# Designing a minibinder for phytoene synthase, substitution by substitution

How can a small protein hold a surface that is oily in the middle and charged at the rim? This site on phytoene synthase from Novosphingobium, an enzyme of carotenoid synthesis, poses that problem. Its helices display leucines, prolines and aromatic rings, with arginines and a short loop alongside.

Target sequence: MEQTSSDLELSPPERLAVLYAPRRLQALWEGFLLLDRRLADAAREGRDPLMIQLRLAWWRDRFEQPAAQWPLGEPLLTVLRAWDDERAALRAMVDGWEARIVGEDGGTELGKARVEAVCALGRLSGVRPDDAVRRAAAEWLGLDPPGASPPILPGGLRPLVILRGMALREAAGRPGGPVREFLAILRLGLLGR

Starting binder, 63 residues: MTPDEEEVAEMRETLEIMREILRRGKLPGANRELSEELKEQLRKWIAAFEAKYREEVERVRRQ

Predicted starting complex, target first:
Amino acid sequence: MEQTSSDLELSPPERLAVLYAPRRLQALWEGFLLLDRRLADAAREGRDPLMIQLRLAWWRDRFEQPAAQWPLGEPLLTVLRAWDDERAALRAMVDGWEARIVGEDGGTELGKARVEAVCALGRLSGVRPDDAVRRAAAEWLGLDPPGASPPILPGGLRPLVILRGMALREAAGRPGGPVREFLAILRLGLLGR
Amino acid sequence: MTPDEEEVAEMRETLEIMREILRRGKLPGANRELSEELKEQLRKWIAAFEAKYREEVERVRRQ
């Protein structure tokens, strides 16, 4: 089955956030965010459960093979080549989506897999993930409420600062519209908090 | 300056910032230029915000 990435693109805020990573590392963020969207679509509620499992199995099989063996006809796999050393984290995201939709585990495994995938992204970026990275990821993804102060993160993980901050703004019901959202992204990207 | 006049001045400054970003093709402090798709999105945001700014300027002027 061919999937096109033109129907599953990053939102403008996500694309803006990624621009605050070093250029070499932007594909890591793009790949992670796009993969999660692609898997969410493949596992979308209302689809035939057999088709969900077949689509997820296709992705799982890719991440069980080195990137050198991935087919060239899927553009997302080209973006994901930078994840070759952390394929296990990408596979865990597939397993998490399956557990959520087919296993009906309420998203527990997926939540853990997403946080661990952010940690894997940190390792690929040369950052040793610590409690601050895990906490920021959990807060971004809505798994934990925000703590009293924002976690301090290395500059290479500036997109995580932005994504977390934007998720918290949305959860707090901050008045917005696209321009206020844009200004918030600029502040987070420049100031890191 | 009144609170309404301060809001109008902030809107004007915001437009100036957004227009400068579009002219440069790059976010301040970012590591890569804006894609053509992001520039087009920014143009749409600027246009919509400019319309709101013009309405707010007229509202404040009438007071």
């Amino acid at each position: 089955m061919e999937q096109t990435s033109s129907d599953l693109e990053l939102s403008p805020p996500e694309r803006l956030a990624v621009l605050y990573a070093p250029r070499r590392l932007q594909a890591l963020w793009e790949g992670f965010l796009l993969l999660d969207r692609r898997l969410a679509d493949a596992a979308r509620e209302g689809r035939d459960p057999l088709m969900i499992q077949l689509r997820l199995a296709w992705w799982r099989d890719r991440f069980e093979q080195p990137a050198a063996q991935w087919p060239l006809g899927e553009p997302l796999l080209t973006v994901l080549r930078a994840w070759d050393d952390e394929r296990a984290a990408l596979r865990a995201m597939v397993d998490g989506w399956e557990a959520r939709i087919v296993g009906e585990d309420g998203g527990t495994e997926l939540g853990k897999a997403r946080v661990e995938a952010v940690c894997a992204l940190g390792r690929l970026s040369g950052v040793r993930p610590d409690d601050a990275v895990r906490r920021a990821a959990a807060e971004w993804l809505g798994l934990d409420p925000p703590g009293a102060s924002p976690p301090i993160l290395p500059g290479g993980l500036r997109p995580l600062v932005i994504l977390r901050g934007m998720a918290l703004r949305e959860a707090a019901g901050r008045p917005g519209g696209p321009v206020r959202e844009f200004l918030a992204i600029l502040r987070l990207g420049l100031l890191g908090r | 300056m009144t609170p309404d006049e301060e809001e109008v001045a902030e809107m004007r400054e915001t437009l100036e910032i957004m227009r400068e970003i579009l002219r440069r093709g790059k976010l301040p402090g970012a590591n890569r230029e804006l894609s053509e798709e992001l520039k087009e999105q920014l143009r749409k945001w600027i246009a919509a915000f400019e319309a709101k700014y013009r309405e707010e300027v007229e509202r404040v002027r009438r007071q």

In the starting model, the binder's first helix lays T14, M18 and I21 against the target helix that carries V179, F182, L183 and L186. The binder's loop runs past target L19 and Y20, and its second helix spans target P12, L16 and F182.

Every structure and every effect on binding described here comes from computation, and none from experiment. Each design is ranked against its parent, the best design up to that point.

## 1. S35→D

Is the S35→D design a gain, a loss or neutral for binding?

Result: A predicted gain. In the binder's loop, S35 has no lasting partner on the target, whereas aspartate forms a salt bridge with target R15. Binder E37 also settles against that arginine. Pairing opposite charges at the rim is the likely benefit, and this design becomes the parent.

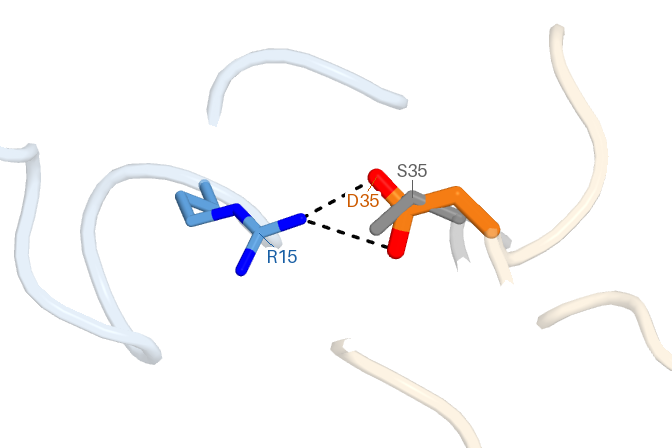
S35→D beside target R15, with the old side chain in gray, the new one in orange and the target's residues in blue. Here and below, any dashes link polar atoms that lie close in one sampled model; only those that persist from model to model count as bonds in the text.

## 2. E33→N

Does E33→N confer improved recognition of the target?

Result: No, predicted recognition is about the same. This loop position only grazes target L19, whether it holds glutamate or asparagine, so its charge seems to matter little. The parent stays, with E33.

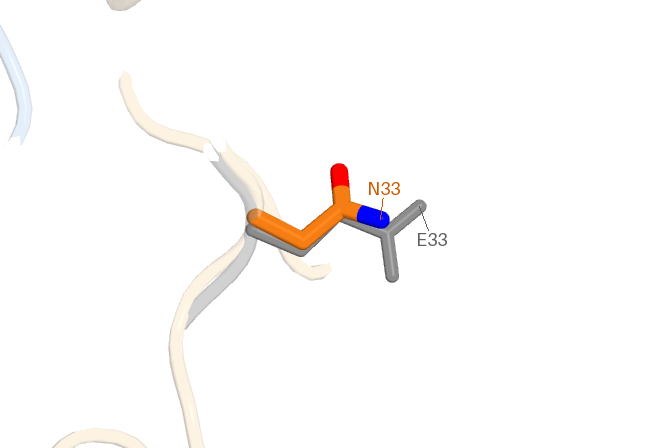
E33→N, with no target residue close enough to be drawn.

## 3. D35→N

What happens to binding when the binder carries D35→N?

Result: Binding is predicted to deteriorate sharply. Asparagine is nearly the same shape as aspartate but has no charge. The salt bridge with target R15 dwindles to a glancing touch, and binder E37 no longer rests on that arginine. Since neutral serine also ranks below aspartate, the negative charge is probably what counts. D35 is kept.

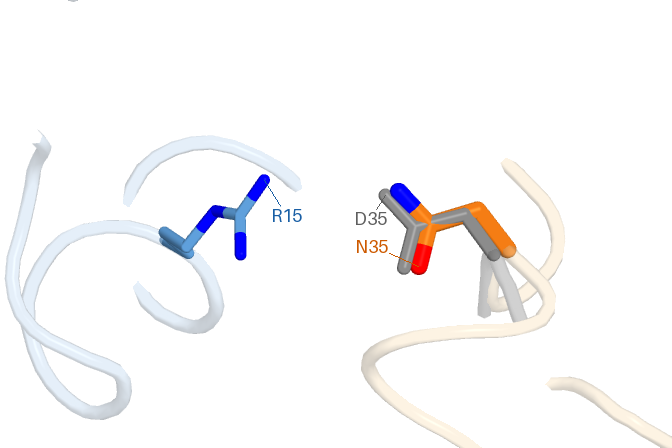
D35→N beside target R15.

## 4. A30→I and N31→F

Should we worry that A30→I with N31→F might wreck binding?

Result: Yes, binding is predicted to be far worse. In the parent's loop, A30 nestles against target L19 and Y20, while N31 hydrogen-bonds to the target backbone at L19, Y20 and A21. The variant cannot be placed reliably on the target, so its contacts are unknown. Both substitutions add bulk, and phenylalanine lacks asparagine's hydrogen-bonding amide, so either could be responsible. Neither is carried forward.

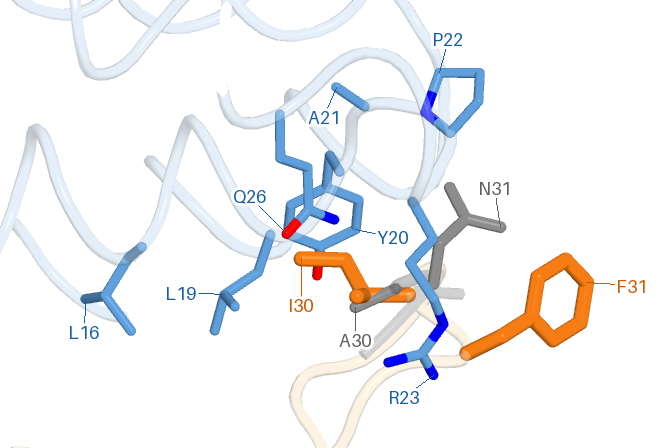
A30→I and N31→F, with the variant laid onto the parent's pose, near target L19, Y20, A21, P22 and R23.

## 5. P28→Q and N31→L

How would you label P28→Q with N31→L: gain, loss or neutral?

Result: A large predicted loss. Binder Q28 keeps the backbone hydrogen bond to target Y20, but leans on target L190 where proline meets L186. Binder L31 keeps the backbone-to-backbone bond with target L19, yet loses the hydrogen bonds to Y20, A21 and R23. A leucine side chain can cover this stretch but cannot satisfy its polar backbone. That is a plausible cause, although the change at position 28 may contribute. The parent stands.

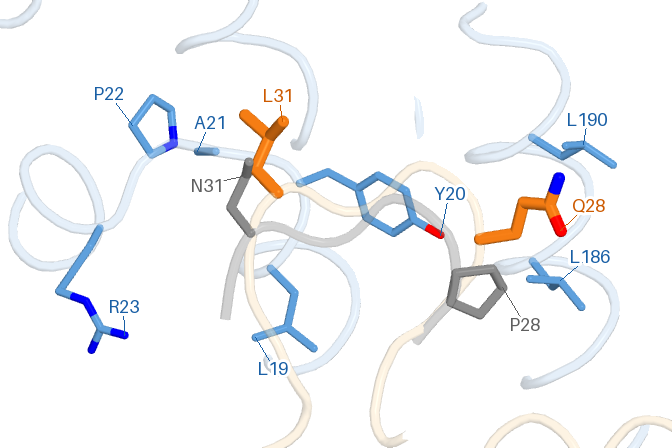
P28→Q and N31→L among target L19 through R23, L186 and L190.

## 6. Q41→E and W45→F

Do Q41→E and W45→F together improve recognition of the target?

Result: No, predicted recognition worsens greatly. On the parent's second helix, Q41 touches target P12, and W45 reaches across P12, L16, P178 and F182, linking two parts of the site. The variant yields no trustworthy pose. A smaller ring may fail to span that gap, or the new charge may be unwelcome, and this design cannot separate the two. Both substitutions are dropped.

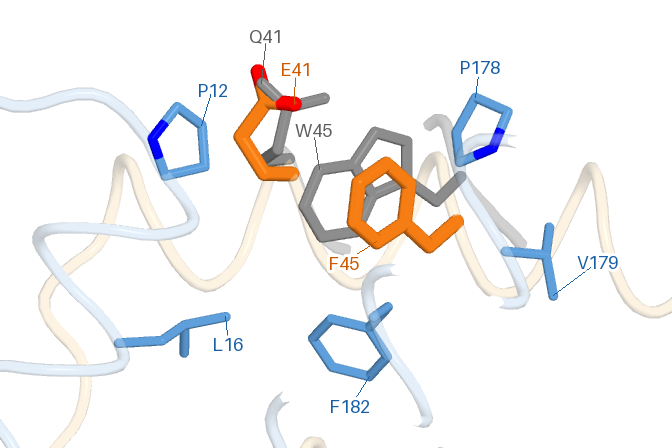
Q41→E and W45→F with target P12, L16, P178, V179 and F182.

## 7. A30→L

What becomes of binding with A30→L alone?

Result: Modelled binding deteriorates severely. Alanine's methyl group fits against target L19 and Y20, but with leucine the complex has no dependable arrangement. The neighbours are hydrophobic, so the difficulty is probably lack of room, which would also fit the earlier design containing I30. A30 stays.

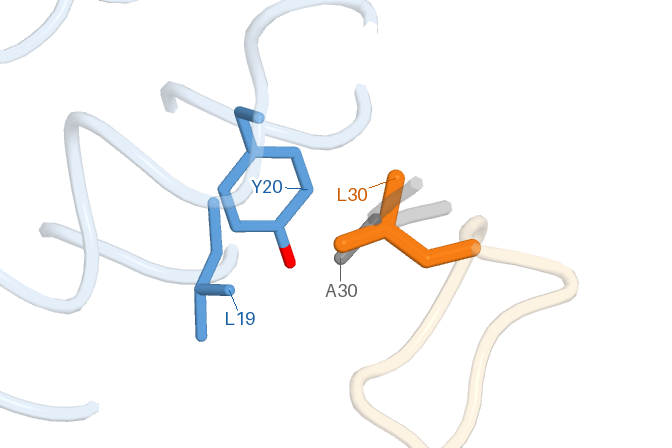
A30→L beside target L19 and Y20.

## 8. T14→I and E37→W

Is there reason to fear for binding with T14→I and E37→W?

Result: Yes, binding is expected to be much weaker. On the first helix, I14 keeps threonine's contact with target L183 and adds P175. On the second, the parent's E37 forms a salt bridge with target R15, whereas W37 lies against target P12, P13 and M166. The binder now sits in a different pose, so these hydrophobic contacts are not simply additions to the old interface. Losing the salt bridge may be to blame, though T14→I cannot be cleared. Neither is kept.

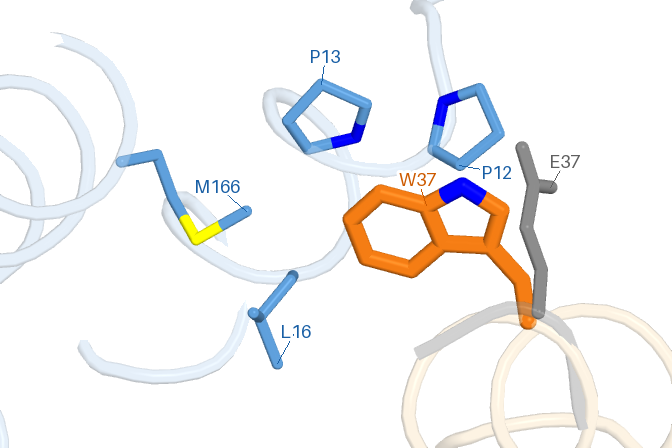
E37→W, with the parent laid onto the new pose, near target P12, P13, L16 and M166.

## 9. E37→L

Gain, loss or neutral: where does E37→L fall?

Result: A large loss in predicted binding. Binder E37 sits close to the like charge of target E9, so removing it might look helpful, but it also pairs with target R15. Leucine cannot make that salt bridge, and the variant finds no convincing placement. The attraction to R15 seems to outweigh any repulsion from E9, consistent with the W37 design. E37 remains.

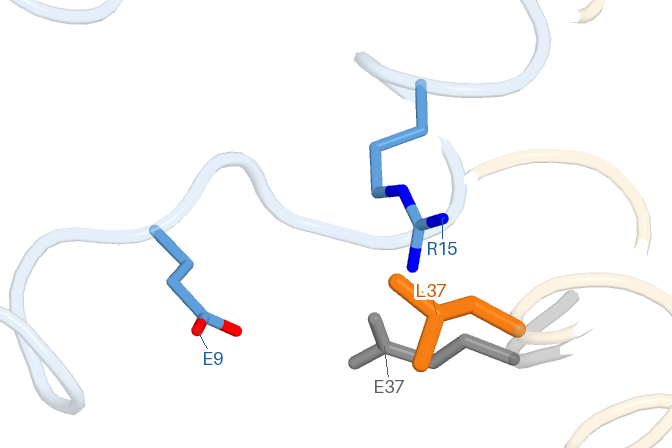
E37→L, with the variant laid onto the parent's pose, near target E9 and R15.

## 10. Q41→D

Does the binder recognize its target better with Q41→D?

Result: No, computed recognition is far poorer. Glutamine rests on target P12, and aspartate trades that contact for a salt bridge with target R15. In the parent, D35 and E37 already serve this arginine, so another acid may crowd negative charge together while leaving P12 less covered. The design containing E41 is compatible with a cost for acid here. The parent keeps Q41.

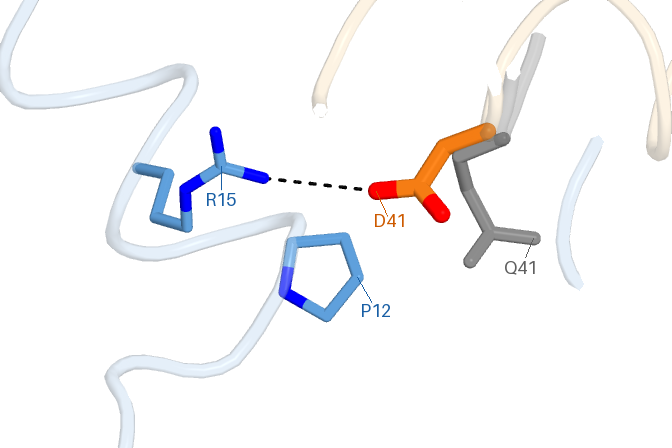
Q41→D with target P12 and R15.

## 11. F49→Y and E55→R

How does binding respond when the binder carries F49→Y and E55→R?

Result: Binding is predicted to improve. Both positions lie on the second helix. Tyrosine sits against target V179 just as phenylalanine does, and position 55 makes no consistent contact with either side chain. The contacts do not explain the gain, and neither substitution can take the credit alone. Both are carried into the new parent.

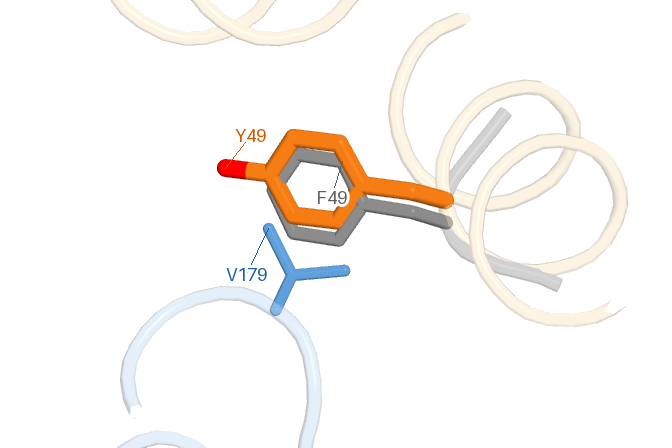
F49→Y beside target V179.

## 12. L38→I

Should the substitution L38→I make us nervous about binding?

Result: Yes, predicted binding falls steeply. From the second helix, L38 presses against target R15 and L16. Isoleucine retains only R15, and binder W45 loses its own contact with L16. The two side chains have the same atoms, but isoleucine branches nearer the backbone, which probably spoils the fit around L16. L38 is retained.

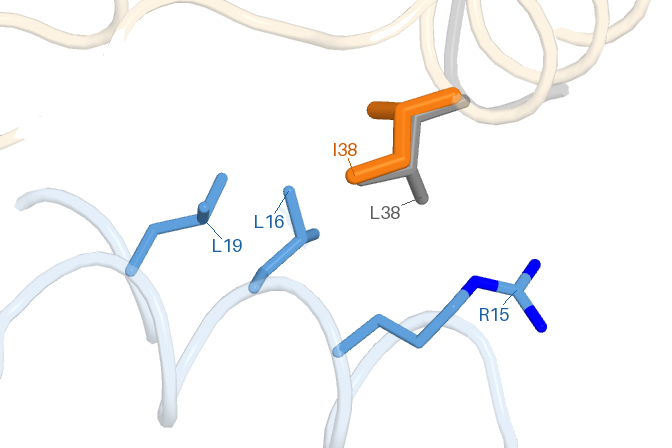
L38→I with target R15, L16 and L19.

## 13. M18→W

Would you call M18→W a gain, a loss or neutral?

Result: A heavy predicted loss. M18 extends from the first helix onto target V179 and F182. With tryptophan, the model cannot settle where the binder sits. A slim, flexible methionine can adapt to a tight space, and the rigid double ring is likely too large for this one. The parent is unchanged.

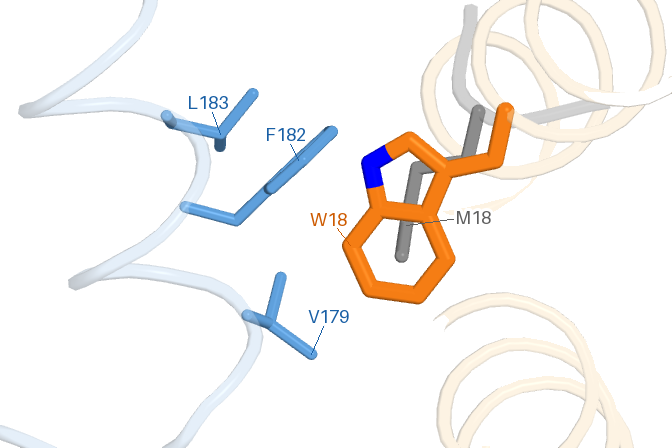
M18→W with target V179, F182 and L183.

## 14. Y49→V

Does Y49→V give better recognition of the target?

Result: No, recognition is predicted to be much worse. Binder Y49 covers target V179, and the valine design has no reliable pose. Both phenylalanine and tyrosine make this contact, which suggests that it needs the reach of a large side chain. Valine is also less suited to a helix. Y49 stays.

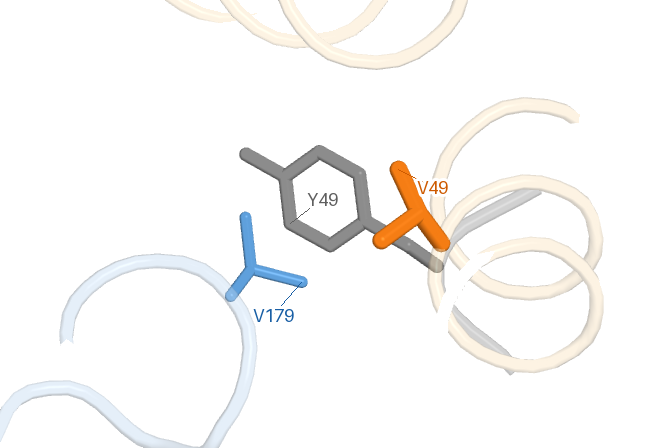
Y49→V beside target V179.

## 15. L27→A

What happens to binding once the binder carries L27→A?

Result: Predicted binding stays roughly level. From the loop, L27 touches target L16, L19, Y20, F182 and L186, while alanine merely brushes Y20 and L186. Elsewhere, binder L38 gains target P12, and binder W45 loses P12 and L16. These contacts do not explain why so much packing can go at so little cost, so a well-surrounded residue is not always an essential one. With no clear gain, the parent keeps L27.

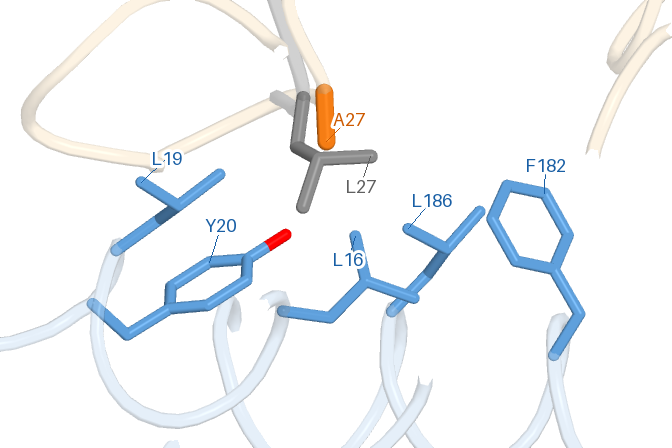
L27→A among target L16, L19, Y20, F182 and L186.

## 16. I17→L

Need we worry that I17→L will harm binding?

Result: No, it is predicted to enhance it. On the first helix, I17 makes no sustained contact with the target, while leucine lightly touches target L183 and L186. Such faint contacts are at most a partial explanation, and leucine's greater preference for helices may also help. The substitution is carried forward.

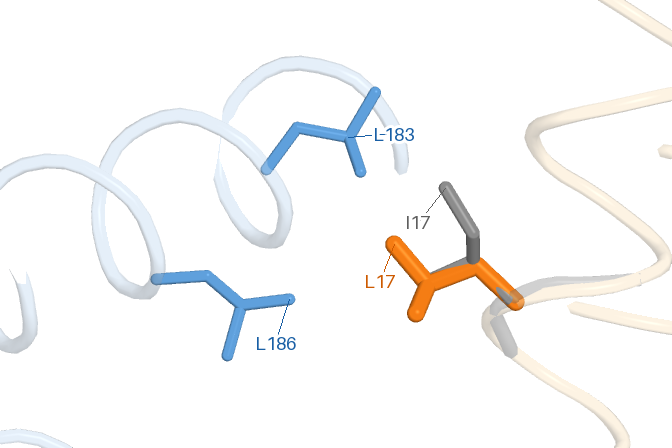
I17→L beside target L183 and L186.

## The highest-ranked design

Design 16 leads the series, combining I17→L, S35→D, F49→Y and E55→R. It ranks far above the start in predicted binding, and its interface is modelled with confidence.

Final sequence: MTPDEEEVAEMRETLELMREILRRGKLPGANRELDEELKEQLRKWIAAYEAKYRREVERVRRQ

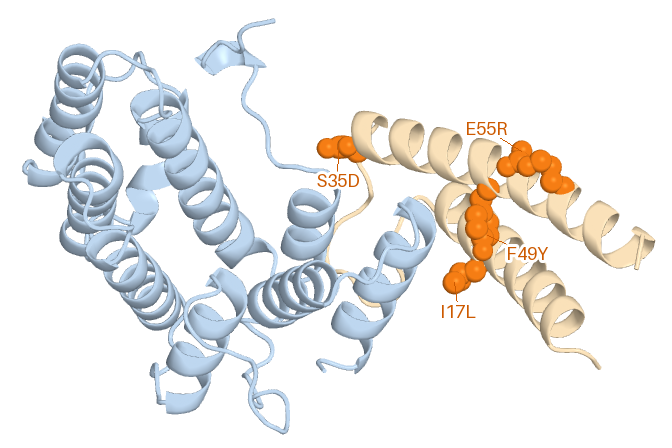
The whole final complex, with the target in pale blue, the binder in pale orange and the side chains that differ from the start as orange spheres.

## What this target wants from a binder

At the rim, the predictions favor acids at binder positions 35 and 37, both paired with target R15. Neutral side chains there fare worse, but so does a further acid at 41, where glutamine against target P12 is preferred. Along target L19 to P22, they favor a small residue at binder position 30 and probably a hydrogen-bonding asparagine at 31, although N31 is changed only alongside other residues.

On the hydrophobic face, the predictions favor a close fit: leucine at binder positions 17 and 38, flexible methionine at 18 and an aromatic ring at 49. Tryptophan at 45 appears to link the two parts of the site, though that evidence also comes from a paired substitution, as does the gain from Y49 with R55. Positions 27 and 33 tolerate the replacements tried. The changes to avoid are added bulk at 18 or 30, side chains that branch near the backbone at 38 or 49, and removal of either acid that meets target R15.